# Designing a minibinder for an immunity protein 30 domain-containing protein

Target, an immunity protein 30 domain-containing protein from Pseudomonadota: MDATYDHCLADLRREIETGGARPAVIDIAVNDLLEERRERLPSDLLSLLTDSAEYDEDMFSLIHTAETYDDIAYVRALLTVFPQLVSSSPRWASIVLMRVLNNPLTQAEMVVQLRTASAASKDATREMCDRINSVSPEFLSKTVPVTLTASE

Starting binder, 70 residues: DDDDDDLLRLLGFAFSYGNGYSYRRYRDYFNDDDNTFVDYYERDGYVYALMRDKDGHYFQRKVPLSEVLQ

Predicted starting complex, target first:
């Protein structure tokens, strides 16, 4: 059971990292991982996001699979990986954050968890909110609650 | 920077309520030889699919939710 999960995850990571990132292969691997319903899956999938990916749809497949978990688990995983994700893949970090900001219940959960999050997680969150705001001032209404909480 | 900013901007105007199960069903419904399903949102009984053509340009398709989830 654990060996099967770790093997599937390693195969998925290899496929993404080799630059082939074949959508059909990724789809099969993601489905196999999801059926095991491990609590670690959202953070494992979010950790695989890379700005080097050739196909945006592969990254969205990872994100949507992680998002099948409840908001408490998903937000916990996101905040845990976020400092590393922002450092290595700021484009996908900003997209993942925007998706949270677009969902009122998920955004509310993020505000709750940010209050006790690490300084690194708070710093990463503020950095990505700045990136989102730079795209359009219209997004300030989405980012302000999260930015203020990350600054407390 | 060009495509990155465009995608983030398009997503910023959507409400995302997606999940992995609906995502794959919508991808299977919307994908074709010429256009790739990338993402979606749901509003007022419709699915708005974010598509990318062979030239890398994003566009939307609007389809009744009942038609997709049969």
């Amino acid at each position: 059971m654990d060996a099967t999960y770790d093997h599937c995850l390693a195969d998925l990571r290899r496929e993404i990292e080799t630059g082939g990132a074949r959508p059909a292969v990724i789809d099969i691997a993601v489905n196999d991982l999801l059926e095991e319903r491990r609590e670690r899956l959202p953070s494992d999938l979010l950790s695989l996001l890379t700005d080097s990916a050739e196909y945006d749809e592969d990254m969205f497949s990872l994100i949507h699979t992680a998002e099948t978990y409840d908001d408490i688990a998903y937000v916990r995983a996101l905040l845990t990986v976020f400092p590393q994700l922002v450092s290595s893949s700021p484009r996908w970090a900003s997209i993942v954050l925007m998706r949270v900001l677009n969902n009122p219940l998920t955004q509310a959960e993020m505000v709750v968890q940010l209050r006790t999050a690490s300084a690194a997680s708070k710093d990463a969150t503020r950095e990505m909110c700045d990136r989102i705001n730079s795209v359009s001032p219209e997004f300030l209404s989405k980012t302000v609650p999260v930015t203020l909480t990350a600054s407390e | 920077d060009d495509d990155d900013d465009d995608l983030l901007r398009l997503l910023g105007f959507a409400f995302s309520y997606g999940n992995g199960y609906s995502y794959r069903r919508y991808r299977d419904y919307f994908n074709d030889d010429d256009n790739t399903f990338v993402d979606y949102y749901e509003r007022d009984g419709y699915v708005y699919a974010l598509m990318r053509d062979k030239d890398g340009h994003y566009f939307q398709r609007k389809v009744p939710l009942s038609e997709v989830l049969q």

The site is mostly helical. The binder's first helix lies against target I95, M98 and V135, its second helix runs past target D27, N31 and H64, and its first strand covers target F60. All structures and outcomes here are computed predictions, not measurements.

Mutations are always in the binder. Each mutant is compared with the template, the best design so far, and replaces it only if predicted to be better.

## The second helix and its surroundings

Q: Does predicted binding get better or worse with R24W?

A: Most likely neither. In the second helix, R24 hydrogen-bonds to target N31 and T65. Tryptophan gives up those bonds but packs against target D27, N31 and S61, apparently an even trade.

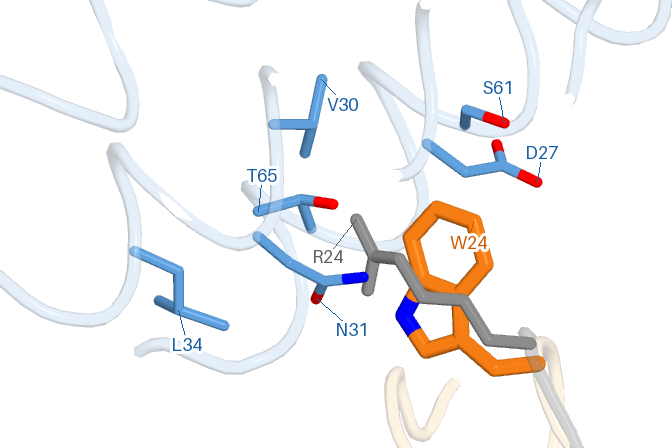
R24W near target D27, N31, S61 and T65, with the old side chain gray, the new one orange and target residues blue. In every panel, a dashed line is a polar contact in that particular model; the text counts only contacts that most of the models share.

Q: True or false: G18N with D39W is predicted to favor binding.

A: False; the pair is predicted to disfavor it, and the mutant cannot be placed reliably. Loop residue G18 only grazes the target, but D39, on the first strand, hydrogen-bonds to target H64 and forms a salt bridge with target R99. Losing that charge is a plausible cause, though the two mutations are not separated.

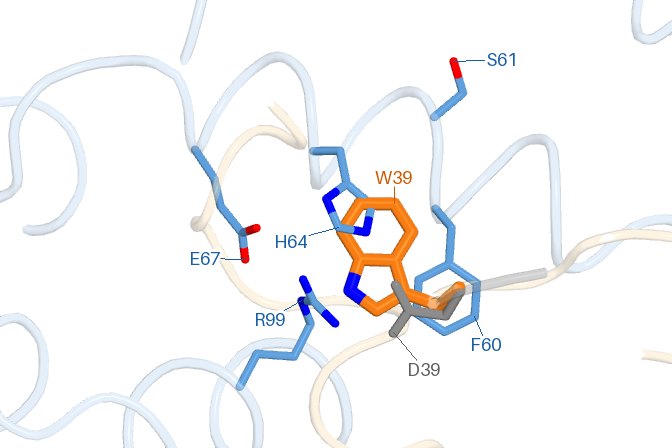
D39W laid onto the template's pose, near target F60, H64 and R99.

Q: What does N19F do to predicted affinity?

A: It leaves it about unchanged. This loop position trades packing on target T68 for packing on target E67, Y74 and R99. Binder Y23 meanwhile loses touch with target F60, which may offset the gain.

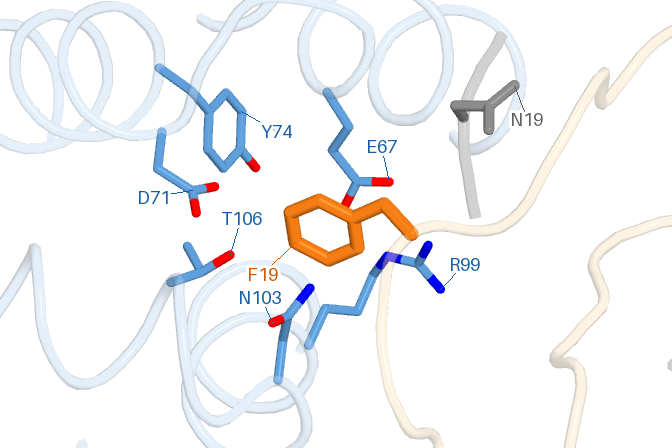
N19F near target E67, Y74 and R99, with the old binder laid onto the new pose.

## The two helices and their connecting loop

Q: Would L7M with L8F be expected to bind better or worse than the template?

A: About the same. In the first helix, F8 keeps leucine's contact with target V135 and adds target F139, while M7 lets go of target I95. One hydrophobic gain may cancel one loss.

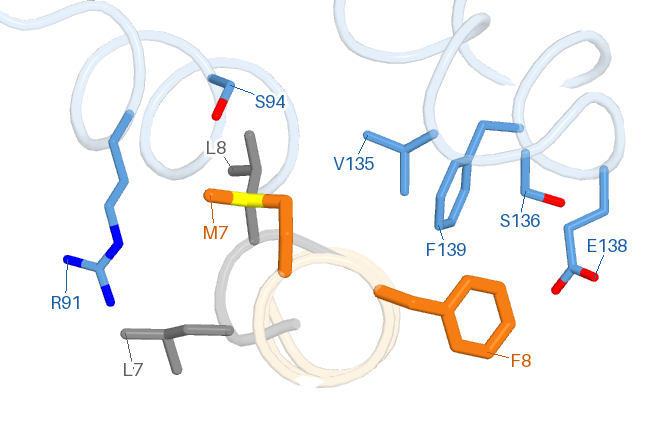
L8F and L7M near target R91, V135 and F139, with the old binder laid onto the new pose.

Q: Is predicted binding better or worse with F15T, G20Y, Y21A and R24L together?

A: Most likely neither. T15 hydrogen-bonds to target R99, and Y20 hydrogen-bonds to target D27 while packing on V30, N31, L34, S61 and T65. However, A21 loses its packing on target L34, and L24 cannot make arginine's hydrogen bonds. The changes seem to balance.

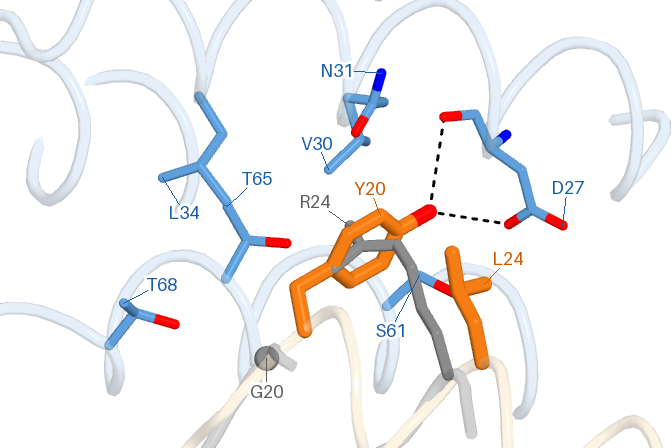
G20Y and R24L near target D27, V30, N31, L34 and T65.

Q: True or false: combining R9M, Y17W and R27Y should favor binding.

A: False; modelled binding worsens, and no trustworthy pose emerges. In the template, R9 has no steady partner, Y17 packs on target N103, and binder R27 forms a salt bridge with target D27. Tyrosine cannot replace that charge, making R27Y one suspect.

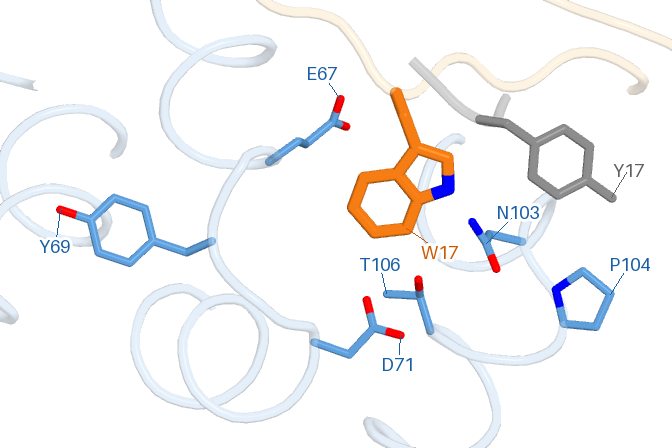
Y17W near target E67, N103 and T106.

Q: What do Y17H, R24T, R27Y and D39W do to computed affinity?

A: They lower it, and the binder's placement is uncertain. The side chains forming salt bridges with target D27 and R99 both go, along with the arginine that bonds to target N31 and T65. Blame cannot be assigned to any one.

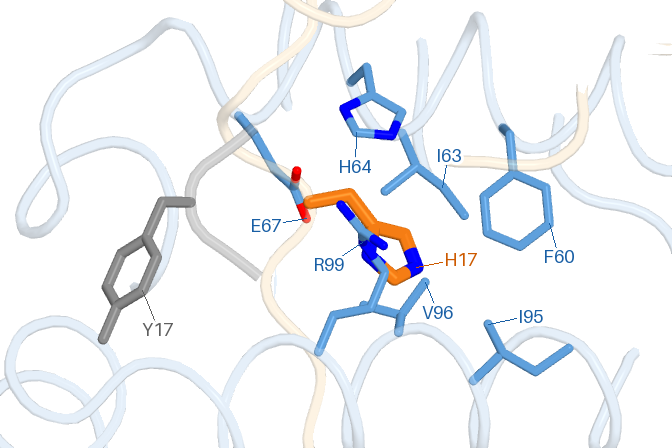
Y17H laid onto the template's pose, near target H64, E67 and R99.

Q: Would G20Y alone be predicted to bind better or worse than the template?

A: Better, and it becomes the template. Glycine offers only a backbone hydrogen bond to target H64. Tyrosine packs on target V30 and T65, hydrogen-bonds to target D27 and makes a backbone bond to target T68. Its ring appears to fill vacant space while its hydroxyl reaches a polar partner. The earlier mutant containing G20Y probably lost this benefit through its other mutations.

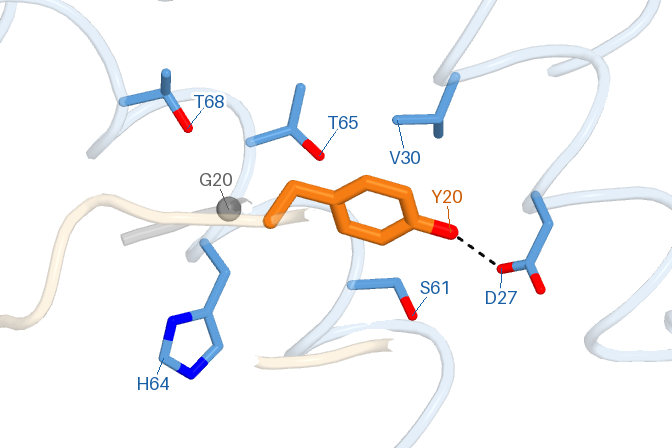
G20Y near target D27, V30, T65 and T68.

Q: Does expected binding get better or worse with L7S, N19S and Y20K?

A: Worse, most likely, with no dependable pose. N19 has little contact to lose, but serine at 7 is poorly suited to hydrophobic target I95, and lysine at 20 lacks the ring that rests on target V30 and T65. Either could matter.

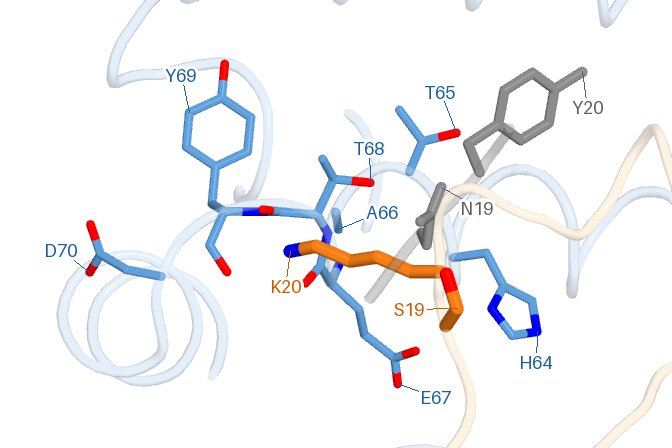
Y20K and N19S laid onto the template's pose, near target H64, T65 and T68.

## The first strand and the loop beside target R99

Q: True or false: F15T with V38L is predicted to favor binding.

A: True, and both are carried forward. The longer L38 adds target E57 to valine's contacts with target D56 and F60. In the loop, T15 loses a backbone bond to target R99 and only brushes N102. The first helix also adjusts, with binder D5 forming a salt bridge to target R131. Fuller strand packing may help, but neither mutation is tested alone.

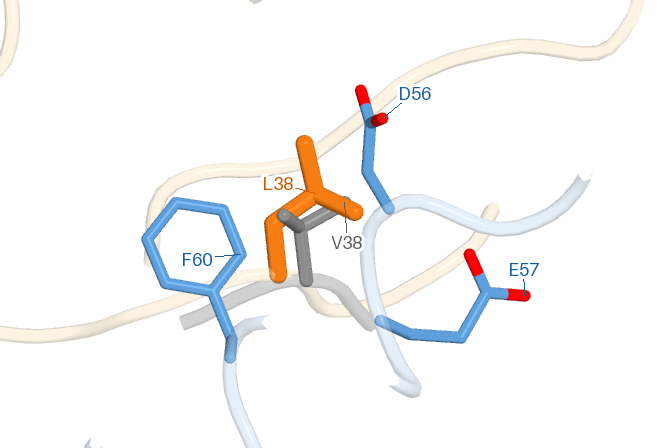
V38L near target D56, E57 and F60.

Q: What does A14T do to predicted affinity?

A: It lowers it sharply. A14 makes a backbone hydrogen bond to target N102, which T14 loses, and binder S16 loses its backbone bond to target N103. New polar contacts elsewhere do not compensate. The branched side chain may unsettle this version of the loop.

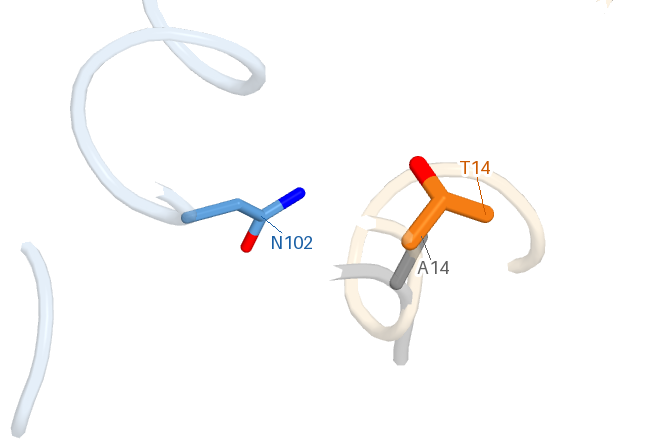
A14T beside target N102.

Q: Would L10I, A14T, S16M and N19S together be expected to bind better or worse than the template?

A: Better, and all four enter the template. The pose shifts, and M16 packs on target E67, Y74, R99, V100, N103 and T106, far beyond serine's reach. T14 now keeps the backbone bond to target N102, packs on M98 and hydrogen-bonds to R99. I10 gains target I95, while S19 gives up packing on target T68. Threonine at 14 thus seems to depend on its neighbors, and no single mutation can claim the gain.

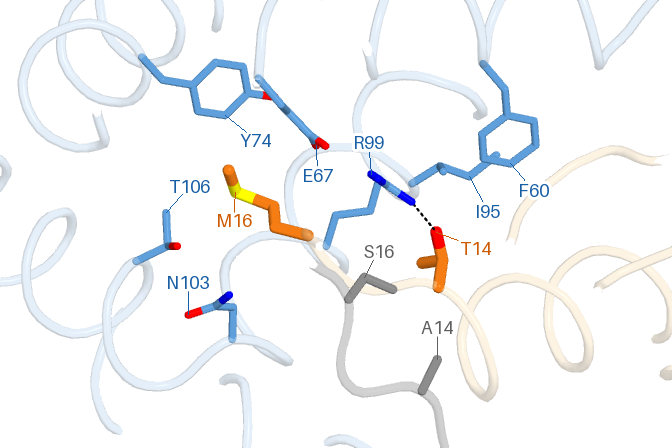
S16M and A14T near target E67, Y74, R99, N103 and T106.

## Both helices and the patch around target D27

Q: Is modelled binding better or worse with L8V, L11M, Y20N and R27H?

A: Much worse, most likely. The shorter V8 hardly reaches target V135 and F139, and M11 loses target I95 and V135. Neither N20 nor H27 holds a steady contact, so both side-chain links to target D27 vanish. Both helices seem to loosen at once.

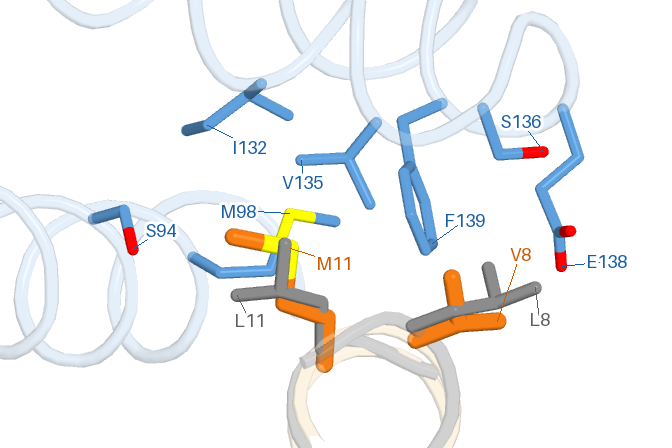
L11M and L8V near target M98, V135 and F139.

Q: True or false: L8N, T14E, Y20F and R52W together should favor binding.

A: False; predicted binding is far worse. The binder adopts a different pose, in which positions 8, 14 and 20 have no steady contacts. On the second strand, W52 packs on target P90 and R91 in place of arginine's salt bridge with target D56. So broad a change cannot tell us what the Y20 hydroxyl alone is worth.

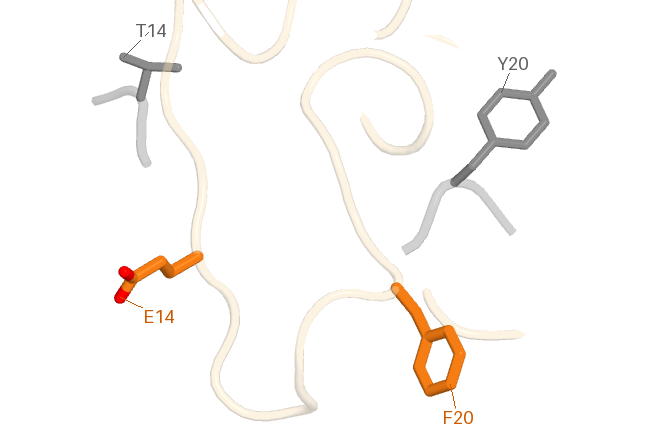
Y20F and T14E with the old binder laid onto the new pose and no target residue close enough to draw.

Q: What does R27H alone do to computed affinity?

A: It lowers it greatly. The salt bridge with target D27 disappears, binder Y20 loses target T65, and binder Y23 loses target F60. Histidine is shorter than arginine and mostly uncharged, so the result suggests that this bridge steadies the whole second helix. Its loss may also contribute to the earlier setbacks involving R27H and R27Y.

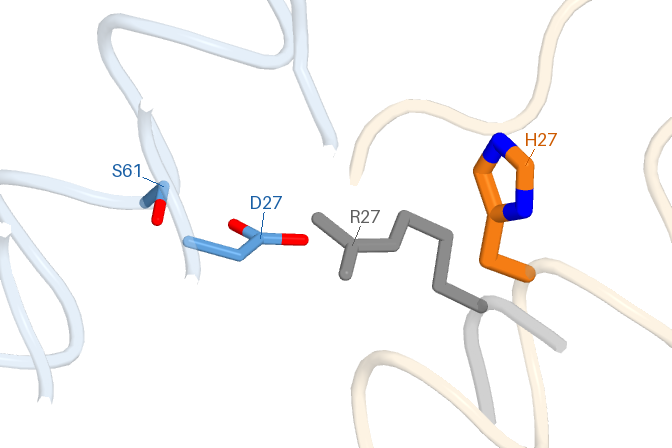
R27H near target D27 and S61.

## The first helix, the loop and the strands

Q: Would D6E, Y17P and S22V together be predicted to bind better or worse than the template?

A: Worse. Positions 6 and 22 have no steady target contact before or after, and P17 packs on target N103 where tyrosine only skims the surface. These local contacts do not explain the decline. Elsewhere, the first helix gains salt bridges but loses packing on target I95, V135 and F139, possibly a poor exchange.

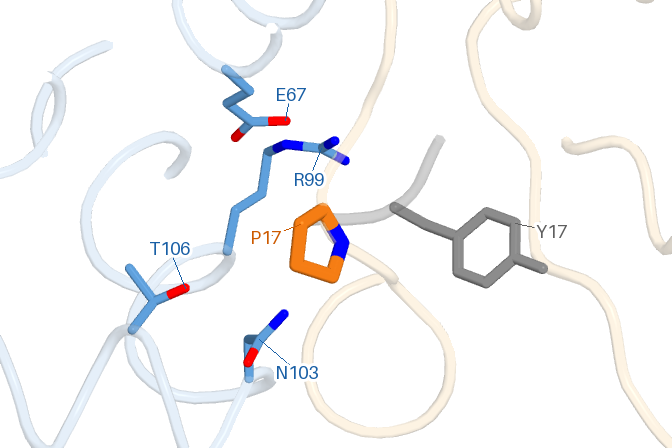
Y17P near target E67, R99 and N103.

Q: Does predicted binding get better or worse with G12R, Y17P and Q60I?

A: Better, most likely, and the mutant becomes the template. G12, in the first helix, scarcely meets target F139, whereas R12 packs on it and forms a salt bridge with target E138. P17 makes only light contact, though binder G18 gains a backbone bond to target E67. I60, on the third strand, has no steady partner. Arginine is the most plausible contributor, but it is not tested alone.

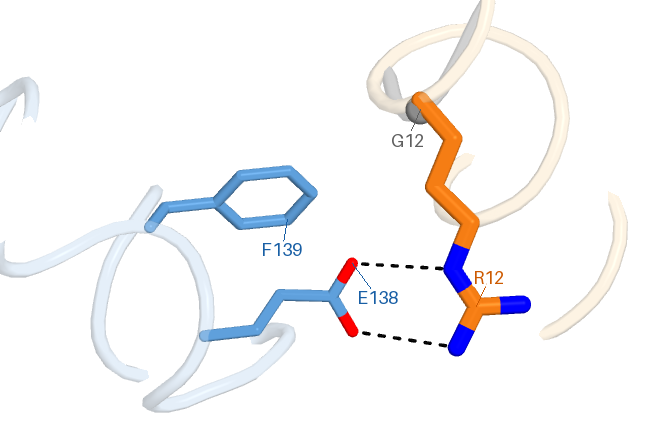
G12R near target E138 and F139.

Q: True or false: I10K, M16H, Y23F and L38N together are expected to favor binding.

A: False; they are expected to disfavor it strongly. K10 leaves target I95, and H16 loses methionine's broad packing and the backbone bonds to target R99 and N103. F23 still packs but lacks the hydroxyl that bonds to the backbone of target E57, a bond N38 now makes. The loss at 16 looks largest, though its share is unknown.

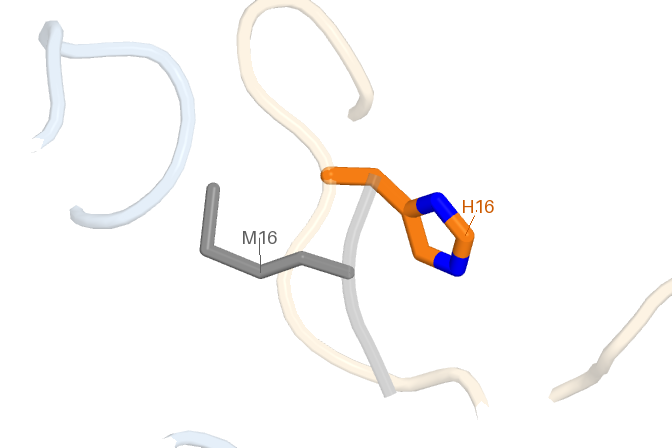
M16H with the old binder laid onto the new pose and no target residue close enough to draw.

## What this target wants

The best design carries L10I, G12R, A14T, F15T, S16M, Y17P, N19S, G20Y, V38L and Q60I. It is predicted to bind far better than the start, with a confidently modelled interface.

Its sequence: DDDDDDLLRILRFTTMPGSYYSYRRYRDYFNDDDNTFLDYYERDGYVYALMRDKDGHYFIRKVPLSEVLQ

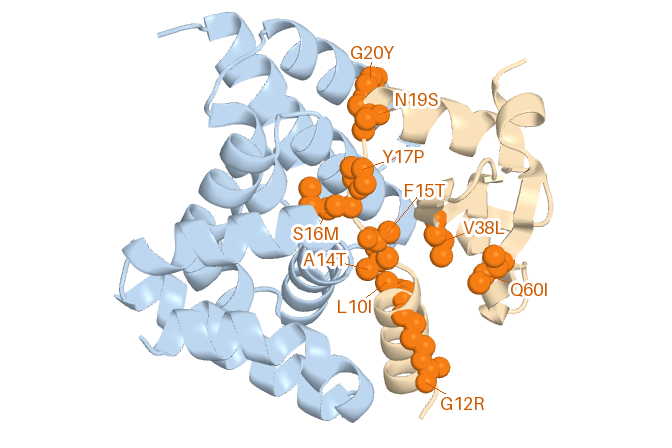
The whole final complex, with the target pale blue, the binder pale orange and side chains that differ from the start as orange spheres.

The predictions favor hydrophobic side chains at binder positions 7, 8, 10 and 11, against target I95, M98, V135 and F139. In the loop, they favor a long, nonpolar M16 reaching target Y74 and V100, with backbone bonds to target R99, N102 and N103. Binder Y20 covers target V30 and T65, while binder Y23 and L38 rest on target F60.

Complementary charges surround this packing: binder R27 with target D27, binder D39 with target R99, and binder R12 with target E138. The clearest evidence, from single mutations, supports tyrosine at 20 and arginine at 27. The other preferences rest on contacts and combined mutations.

The predictions argue against removing the charges at 27 and 39, putting polar side chains on the first helix's packing face, replacing M16 or Y20 with polar residues, and introducing T14 without its accompanying mutations.